# Side-chain requirements of a minibinder against a DUF2190 family protein

An aspartate in a loop supplies the only acidic side chain in the site examined here, on a DUF2190 family protein from the TACK group. Beside it run strands bearing tyrosines and small polar residues, flanked by a loop with valine and alanine and another with an arginine.

The target sequence is: MPVVTVKHTFILNRVKGRNMLFIWADAEVADGENIYARDLGLKTIYDAEVHSNDANINASGTVIRPGSYDNYITVYGSDVSGTVAVAAGSFSAIVKAIGI

The starting minibinder, of 84 residues, is: SEYERKIRELLKEIKELIKDPSKRKEAEEAIRELIEAAKKVKDRPEYATYIRRRAKVALDNLEMGDVEEARKILEEIREFERSQ

Folding the sequences together gives this model.
Amino acid sequence: MPVVTVKHTFILNRVKGRNMLFIWADAEVADGENIYARDLGLKTIYDAEVHSNDANINASGTVIRPGSYDNYITVYGSDVSGTVAVAAGSFSAIVKAIGI
Amino acid sequence: SEYERKIRELLKEIKELIKDPSKRKEAEEAIRELIEAAKKVKDRPEYATYIRRRAKVALDNLEMGDVEEARKILEEIREFERSQ
């Protein structure tokens, strides 16, 4: 289970009566774990980036079903080569997401 | 290793489970077990990474209802495992 802490919420614009939001969050997350829109205070995620706070970890994120209700980001954490998933356990990440 | 044998056994089990729509949740759970078994393979890290990540994609597809794509990915995993 990832531990997600939203640090900042910025309003980017207003779209059809709803605010488009930029979420900046810290996360403790393992390779292959999901961060759900609800974990970020969003109904839906359109796009996201995931960065590692550990220089020895290459982090990325893939948004699954962008724009769908309570969709999610799958987080990946690899060694510096990019070919080996980090060992069991969580790493510290920064999550930046856009959504409603 | 014992986890590699577990992986082979799970792949066989999942192949049969996915054929039966009434056993979809069992197939999903078996894929989760496959991912966990792959995480425990320590001496072949690229092998382990491939299996756990491709299995995660198969699980995502199965949970979305794209059974054919999930089945295709699982067969790719089986072929990969055999080639090792």

All structures and changes in binding described here are computed predictions rather than measurements.

The binder meets the target through helix 3. At one end, its Pro45, Glu46 and Thr49 rest against the target loop carrying Val84 and Ala85. In the middle, its Arg52 and Arg53 form salt bridges with the target's aspartate, Asp31. Further along, binder Lys56 and Asp60 hydrogen-bond to target Asn34 and Tyr72 respectively, and binder Met64 lies against target Arg65. Each candidate introduces swaps into the best binder so far, the incumbent, and is compared with it.

## Candidate 1

With E46R, D60M, E63Y and M64F, the design is a far poorer predicted binder. In the starting complex, binder Glu46 touches target Val84, while binder Asp60, Glu63 and Met64 face target Tyr72 and Arg65. Methionine cannot reproduce the aspartate's hydrogen bond to Tyr72, and the new aromatic rings may crowd that end of the helix. The candidate cannot be placed reliably on the target, so this reasoning rests on the old contacts alone.

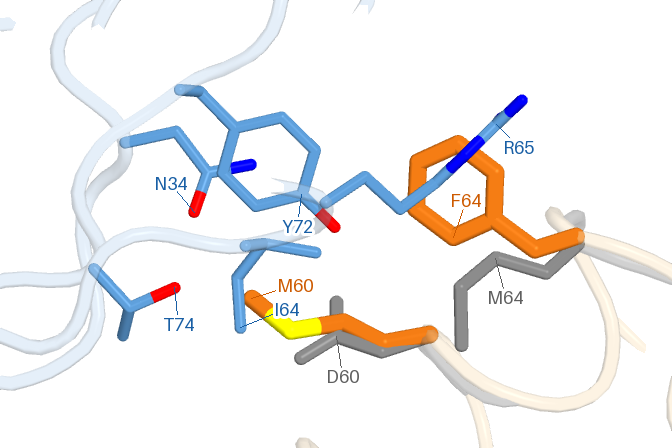
Binder swaps D60M and M64F near target Arg65 and Tyr72, with old side chains gray, new ones orange and target residues blue. Here and below, any dashes link polar atoms that lie close in one sampled model; the text counts only contacts that most of the models share.

## Candidate 2

Pairing T49V with A58V makes predicted affinity fall sharply and leaves the binding geometry uncertain. Binder Thr49 nestles against target Val84 and Ala85 and hydrogen-bonds to the Ala85 backbone. Valine has nearly the same shape but lacks the hydroxyl, which suggests that the polar contact matters. Binder Ala58 makes no lasting target contact, although enlarging it could disturb the binder's own packing.

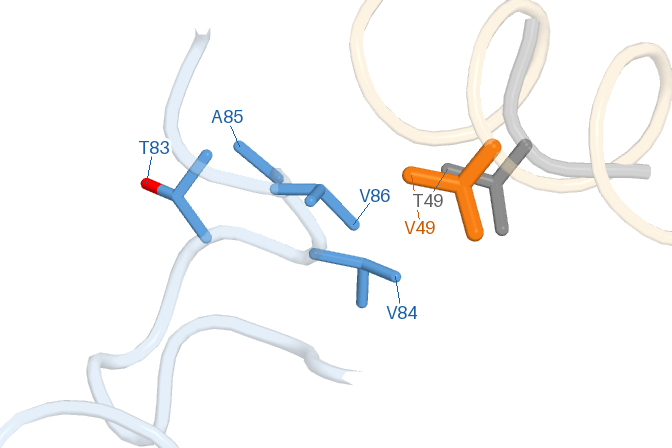
T49V beside target Thr83, Val84, Ala85 and Val86.

## Candidate 3

The combination of N61R and M64A ranks higher. Binder position 61 has no stable target contact before or after, while Ala64 still touches target Arg65. The gains appear elsewhere: binder Thr49 reaches target Thr83, and binder Asp60 adds contact with target Ile64 and a hydrogen bond to target Thr74. Trimming the methionine may let the helix settle closer, though neither swap is tested alone. Both are carried forward in the new incumbent.

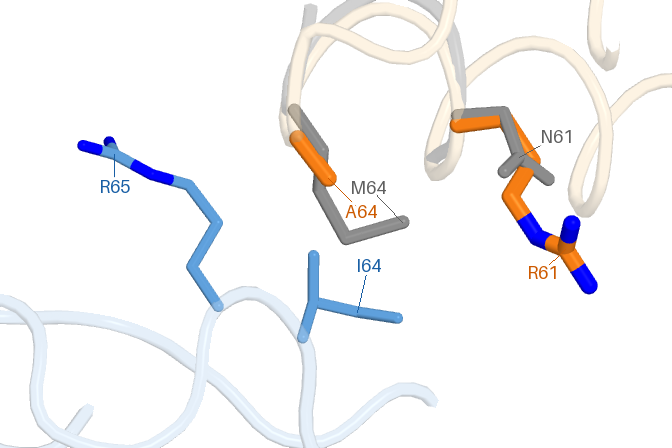
M64A and N61R, shown with target Ile64 and Arg65.

## Candidate 4

Together, P45E, E46N, R53K and D60L are predicted to impair binding severely, and no dependable complex emerges. In the incumbent, Arg53 pairs with target Asp31, lies against target Tyr76 and Ala85, and hydrogen-bonds to the target's Ser78 and Gly77 backbone. Lysine keeps the charge but lacks the flat guanidinium group that donates hydrogen bonds in several directions. Leucine also forfeits the polar contacts of binder Asp60, and the other swaps alter the packing around target Val84, so the cause may be shared.

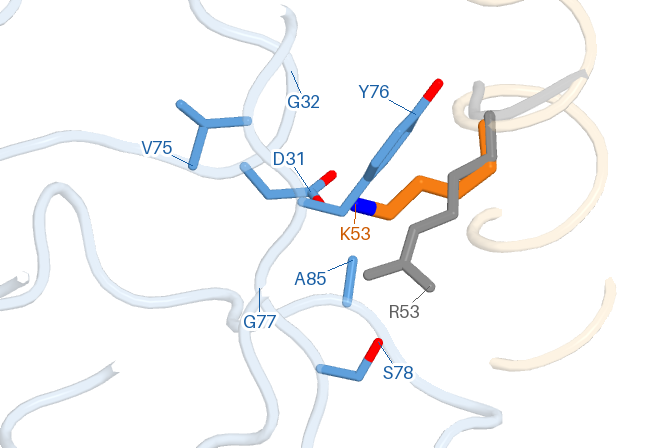
R53K among target Asp31, Tyr76, Gly77 and Ser78.

## Candidate 5

A design carrying R53M, K56I, D60S and E63F comes out far behind in the prediction, with no settled position on the target. Methionine and isoleucine cannot supply the polar bonds to target Asp31 and Asn34, and serine may be too short to span target Tyr72 and Thr74. Any packing that phenylalanine offers at binder position 63 apparently fails to compensate.

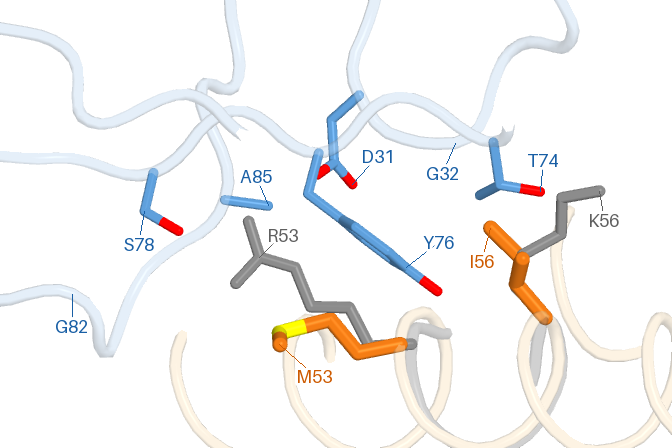
R53M and K56I with target Asp31, Thr74 and Tyr76.

## Candidate 6

After E46H, R52Y, R53M and A64Y, predicted affinity falls steeply. Both binder arginines that pair with target Asp31 become neutral, plausibly leaving its carboxylate without a partner. Tyrosine also restores bulk opposite target Arg65, and histidine changes the contact with target Val84. The modelled arrangement is too uncertain to show what replaces these interactions.

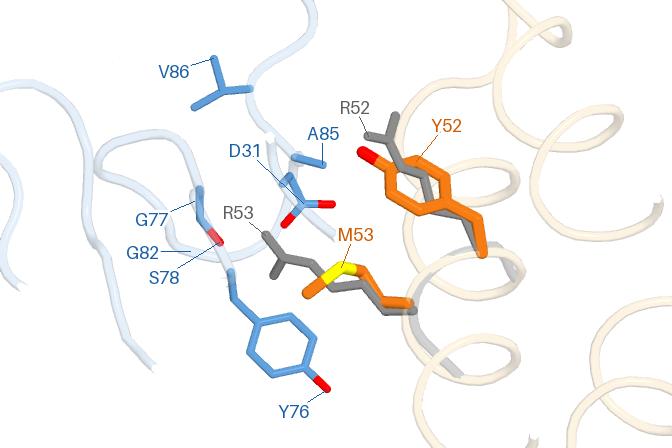
R52Y and R53M near target Asp31, Tyr76 and Ala85.

## Candidate 7

The swaps K56N and V57I yield a much poorer predicted binder that finds no convincing placement. Binder Lys56 extends across target Thr74 to hydrogen-bond with target Asn34, and asparagine, though polar, probably lacks that reach. Binder Val57 only grazes target Tyr76, but a larger branched residue there could also contribute to the loss.

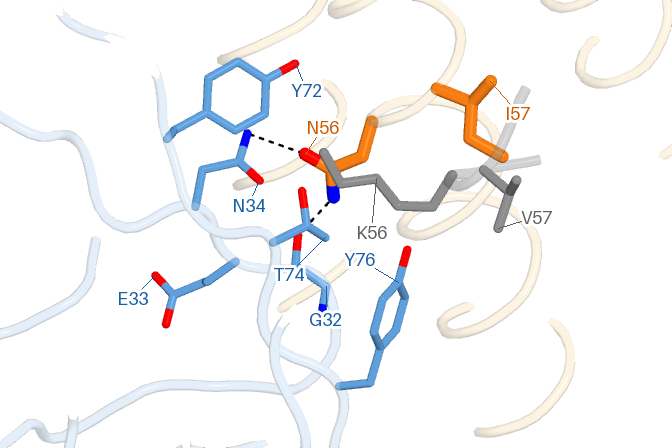
K56N and V57I facing target Asn34, Thr74 and Tyr76.

## Candidate 8

With V57M and E63I, predicted binding is essentially unchanged. Both swaps turn glancing contacts into fuller ones: binder Met57 meets target Tyr76, and binder Ile63 meets target Pro66 and Tyr72. Binder Arg52 also gains a hydrogen bond to the target's Val86 backbone, and binder Lys56 reaches target Gly32. However, binder Pro45 loses target Val84, and binder Thr49 no longer rests on target Thr83 or Val84. The gains and losses may cancel, and neither swap is kept.

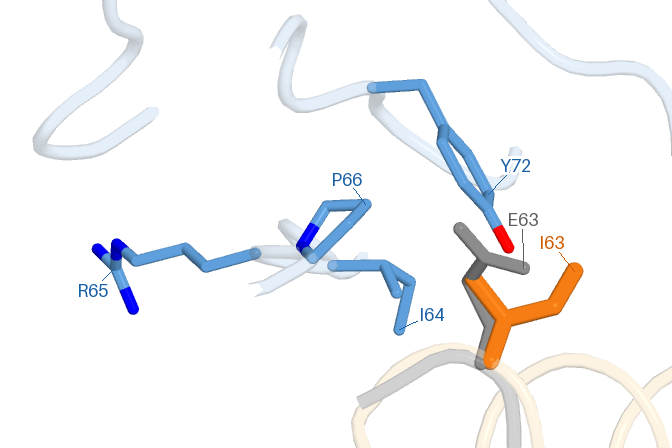
E63I beside target Arg65, Pro66 and Tyr72.

## Candidate 9

The set E46D, R53A, E63K and A64G ranks far lower, and its docking is unresolved. Alanine removes the side chain that links target Asp31 to Tyr76, Gly77 and Ser78, a likely cost. Glycine may also loosen the end of helix 3, while the new lysine brings positive charge near target Arg65.

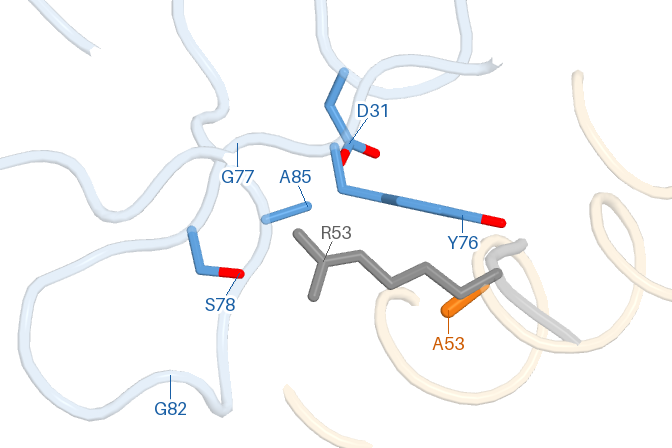
R53A with target Asp31, Tyr76, Gly77 and Ser78.

## Candidate 10

Introducing E46W, R53Q, D60I and E63R is predicted to impair binding greatly. Glutamine can form hydrogen bonds but no salt bridge with target Asp31, and isoleucine offers no partner to the hydroxyls of target Tyr72 and Thr74. These losses could explain the result, although without a trustworthy complex the roles of the tryptophan and arginine remain unknown.

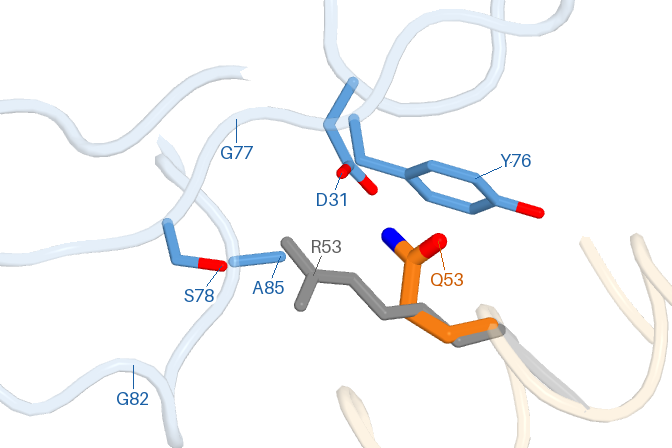
R53Q near target Asp31, Tyr76 and Ser78.

## Candidate 11

Combining T49Y, K56T, D60S and E63D puts the design far behind in the prediction, with no well-defined binding mode. Tyrosine places a large ring where binder Thr49 fits against target Thr83, Val84 and Ala85. The other swaps all shorten side chains, so the helix may be obstructed at one end and short of its partners at the other.

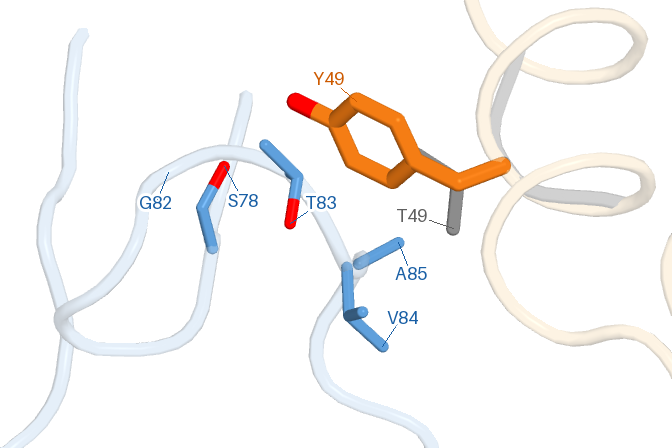
T49Y against target Thr83, Val84 and Ala85.

## Candidate 12

Under K56T and D60M, predicted affinity drops heavily, and the binder's placement becomes doubtful. The replaced side chains hydrogen-bond to Asn34, Tyr72 and Thr74 on the target's strands. Since binder Arg52 and Arg53 remain, their salt bridges appear insufficient to hold the complex without this neighbouring polar patch.

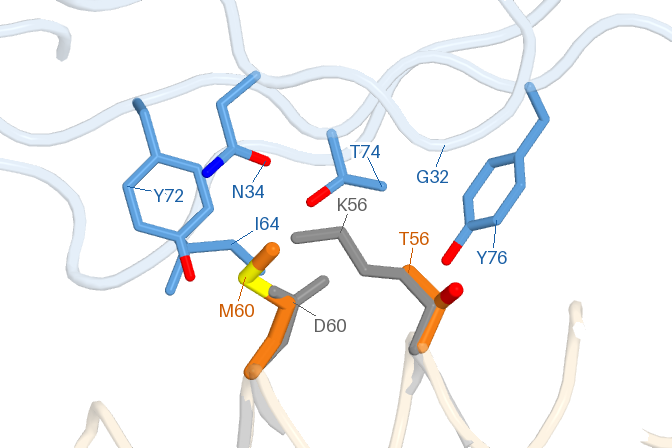
K56T and D60M opposite target Asn34, Tyr72 and Thr74.

## Candidate 13

The E46Q and K56H variant is a far poorer predicted binder, lacking any reliable fit to the target. Glutamine preserves the size of the side chain beside target Val84 but removes its charge. Histidine is shorter and stiffer than lysine and mostly neutral, so it may fail to reach target Asn34. The two effects cannot be separated.

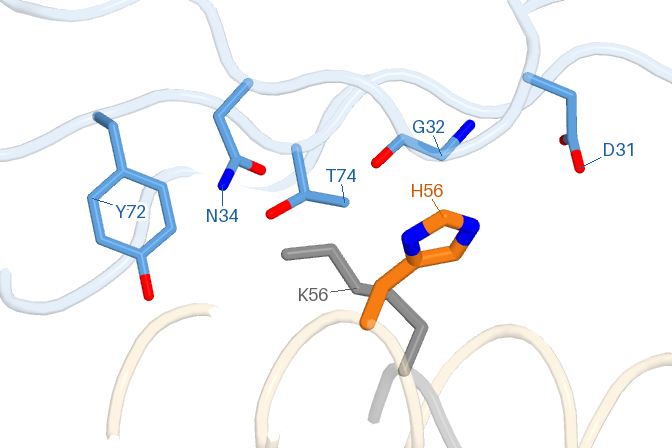
K56H near target Gly32, Asn34 and Thr74.

## Candidate 14

With R53A and A64Y, the candidate ranks lower. It adopts a different orientation, in which binder Ala53 touches target Tyr46 in place of the arginine's network around target Asp31, while binder Tyr64 keeps contact with target Arg65. The shift suggests that the arginine helps set the binder's position, though the added tyrosine may also steer it.

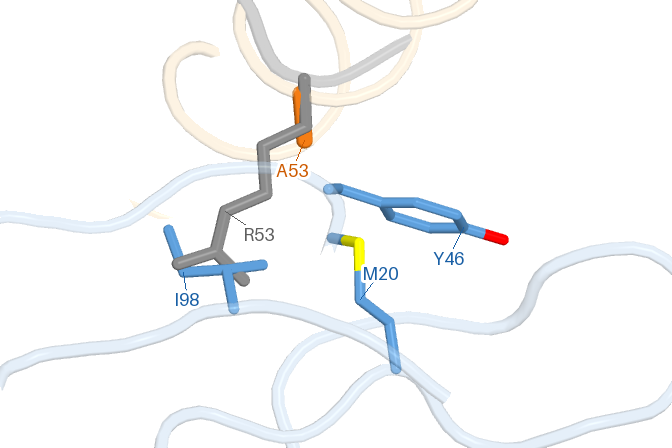
R53A shown with target Met20, Tyr46 and Ile98.

## Candidate 15

The pair K25E and E46A comes out behind in the prediction. Binder position 25, on helix 2, has no persistent target contact in either form. Binder Ala46 gives up the glutamate's packing against target Val84 and merely brushes target Thr83, which also loses its contact with binder Thr49. A new hydrogen bond from binder Arg52 to the target's Val86 backbone seems not to offset this looser fit, although the charge reversal on helix 2 may also count.

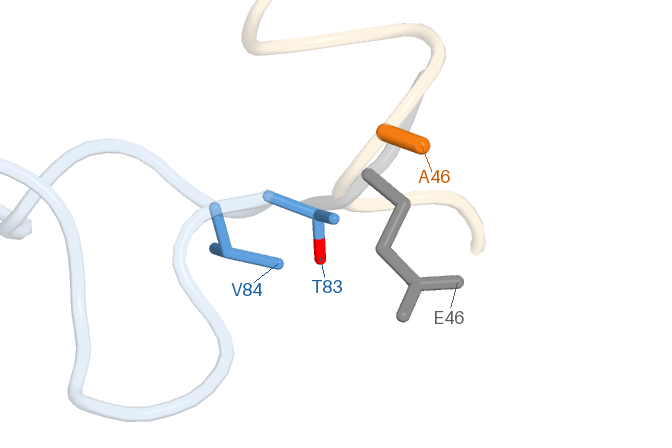
E46A beside target Thr83 and Val84.

## Candidate 16

Two swaps to lysine, R53K and E63K, cause a large fall in predicted affinity and leave no credible bound arrangement. Binder Asp60 is retained here, unlike in candidate 4, which strengthens the inference that charge alone cannot replace the hydrogen bonding of binder Arg53. Repulsion between binder Lys63 and target Arg65 remains another possible cause.

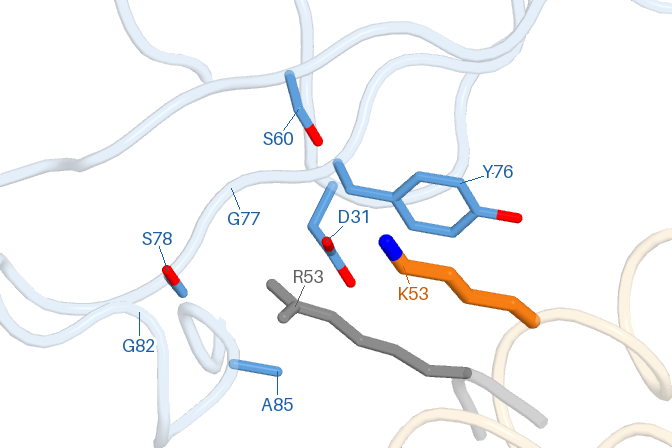
R53K with target Asp31, Gly77, Ser78 and Ala85.

## Candidate 17

The candidate bearing E46I, R53W, D60A and E63R ranks much lower, and its position on the target is indeterminate. Tryptophan is flat like the tip of arginine, but it is bulkier and cannot form a salt bridge with target Asp31. Alanine also removes the hydrogen bonds to target Tyr72 and Thr74, so both polar patches are probably compromised.

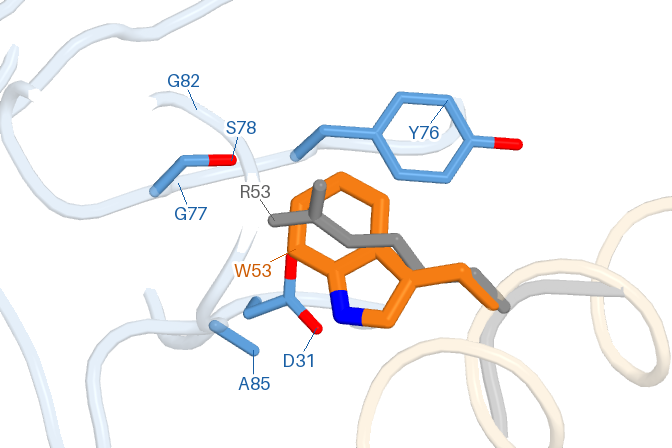
R53W among target Asp31, Tyr76, Ser78 and Ala85.

## Candidate 18

Jointly, I18V, P45K, E63I and R78E are predicted to improve binding, and all are kept. Binder Ile63 sits against target Tyr72, which the glutamate only skimmed, and binder Lys45 preserves the proline's contact with target Val84. Binder positions 18 and 78, on helices 1 and 4, have no sustained target contact before or after. Hydrophobic packing against the tyrosine ring is a plausible contributor, but E63I brings no net gain alongside V57M in candidate 8, so it cannot take the credit alone.

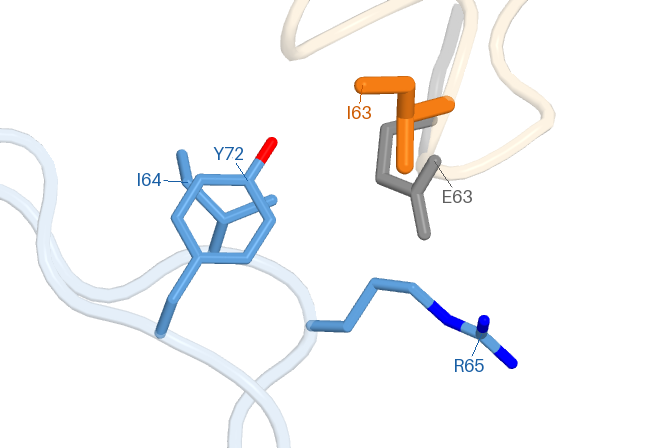
E63I near target Ile64, Arg65 and Tyr72.

## The resulting design and the target's preferences

Candidate 18 is the best design overall and a far better predicted binder than the start. It carries I18V, P45K, N61R, E63I, M64A and R78E, and its interface is modelled with confidence.

Its sequence is: SEYERKIRELLKEIKELVKDPSKRKEAEEAIRELIEAAKKVKDRKEYATYIRRRAKVALDRLIAGDVEEARKILEEIEEFERSQ

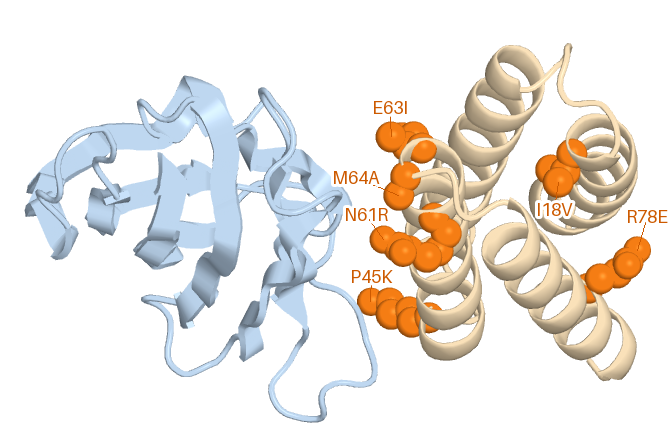
The whole final complex, with the target pale blue, the binder pale orange and side chains that differ from the start as orange spheres.

The predictions favor a helix with a polar centre. Binder positions 52 and 53 suit arginines that pair with target Asp31, with Arg53 also engaging target Tyr76, Gly77 and Ser78. Binder position 56 suits a long hydrogen-bond donor, lysine, that reaches target Asn34, and position 60 an aspartate that accepts hydrogen bonds from target Tyr72 and Thr74. At binder position 49, threonine combines a compact fit with a hydroxyl for the target's Ala85 backbone.

At the edges, the favored binder keeps Glu46 against target Val84, accepts proline or lysine at position 45, and presents hydrophobic Ile63 to target Tyr72 and small Ala64 to target Arg65. The predictions argue against shortening the central polar side chains or making them hydrophobic, and even designs with conservative swaps such as T49V or R53K fare badly. Because every swap comes with others, these preferences are inferred from recurring patterns, which favor preserving the central hydrogen bonds and salt bridges while adjusting the packing around them.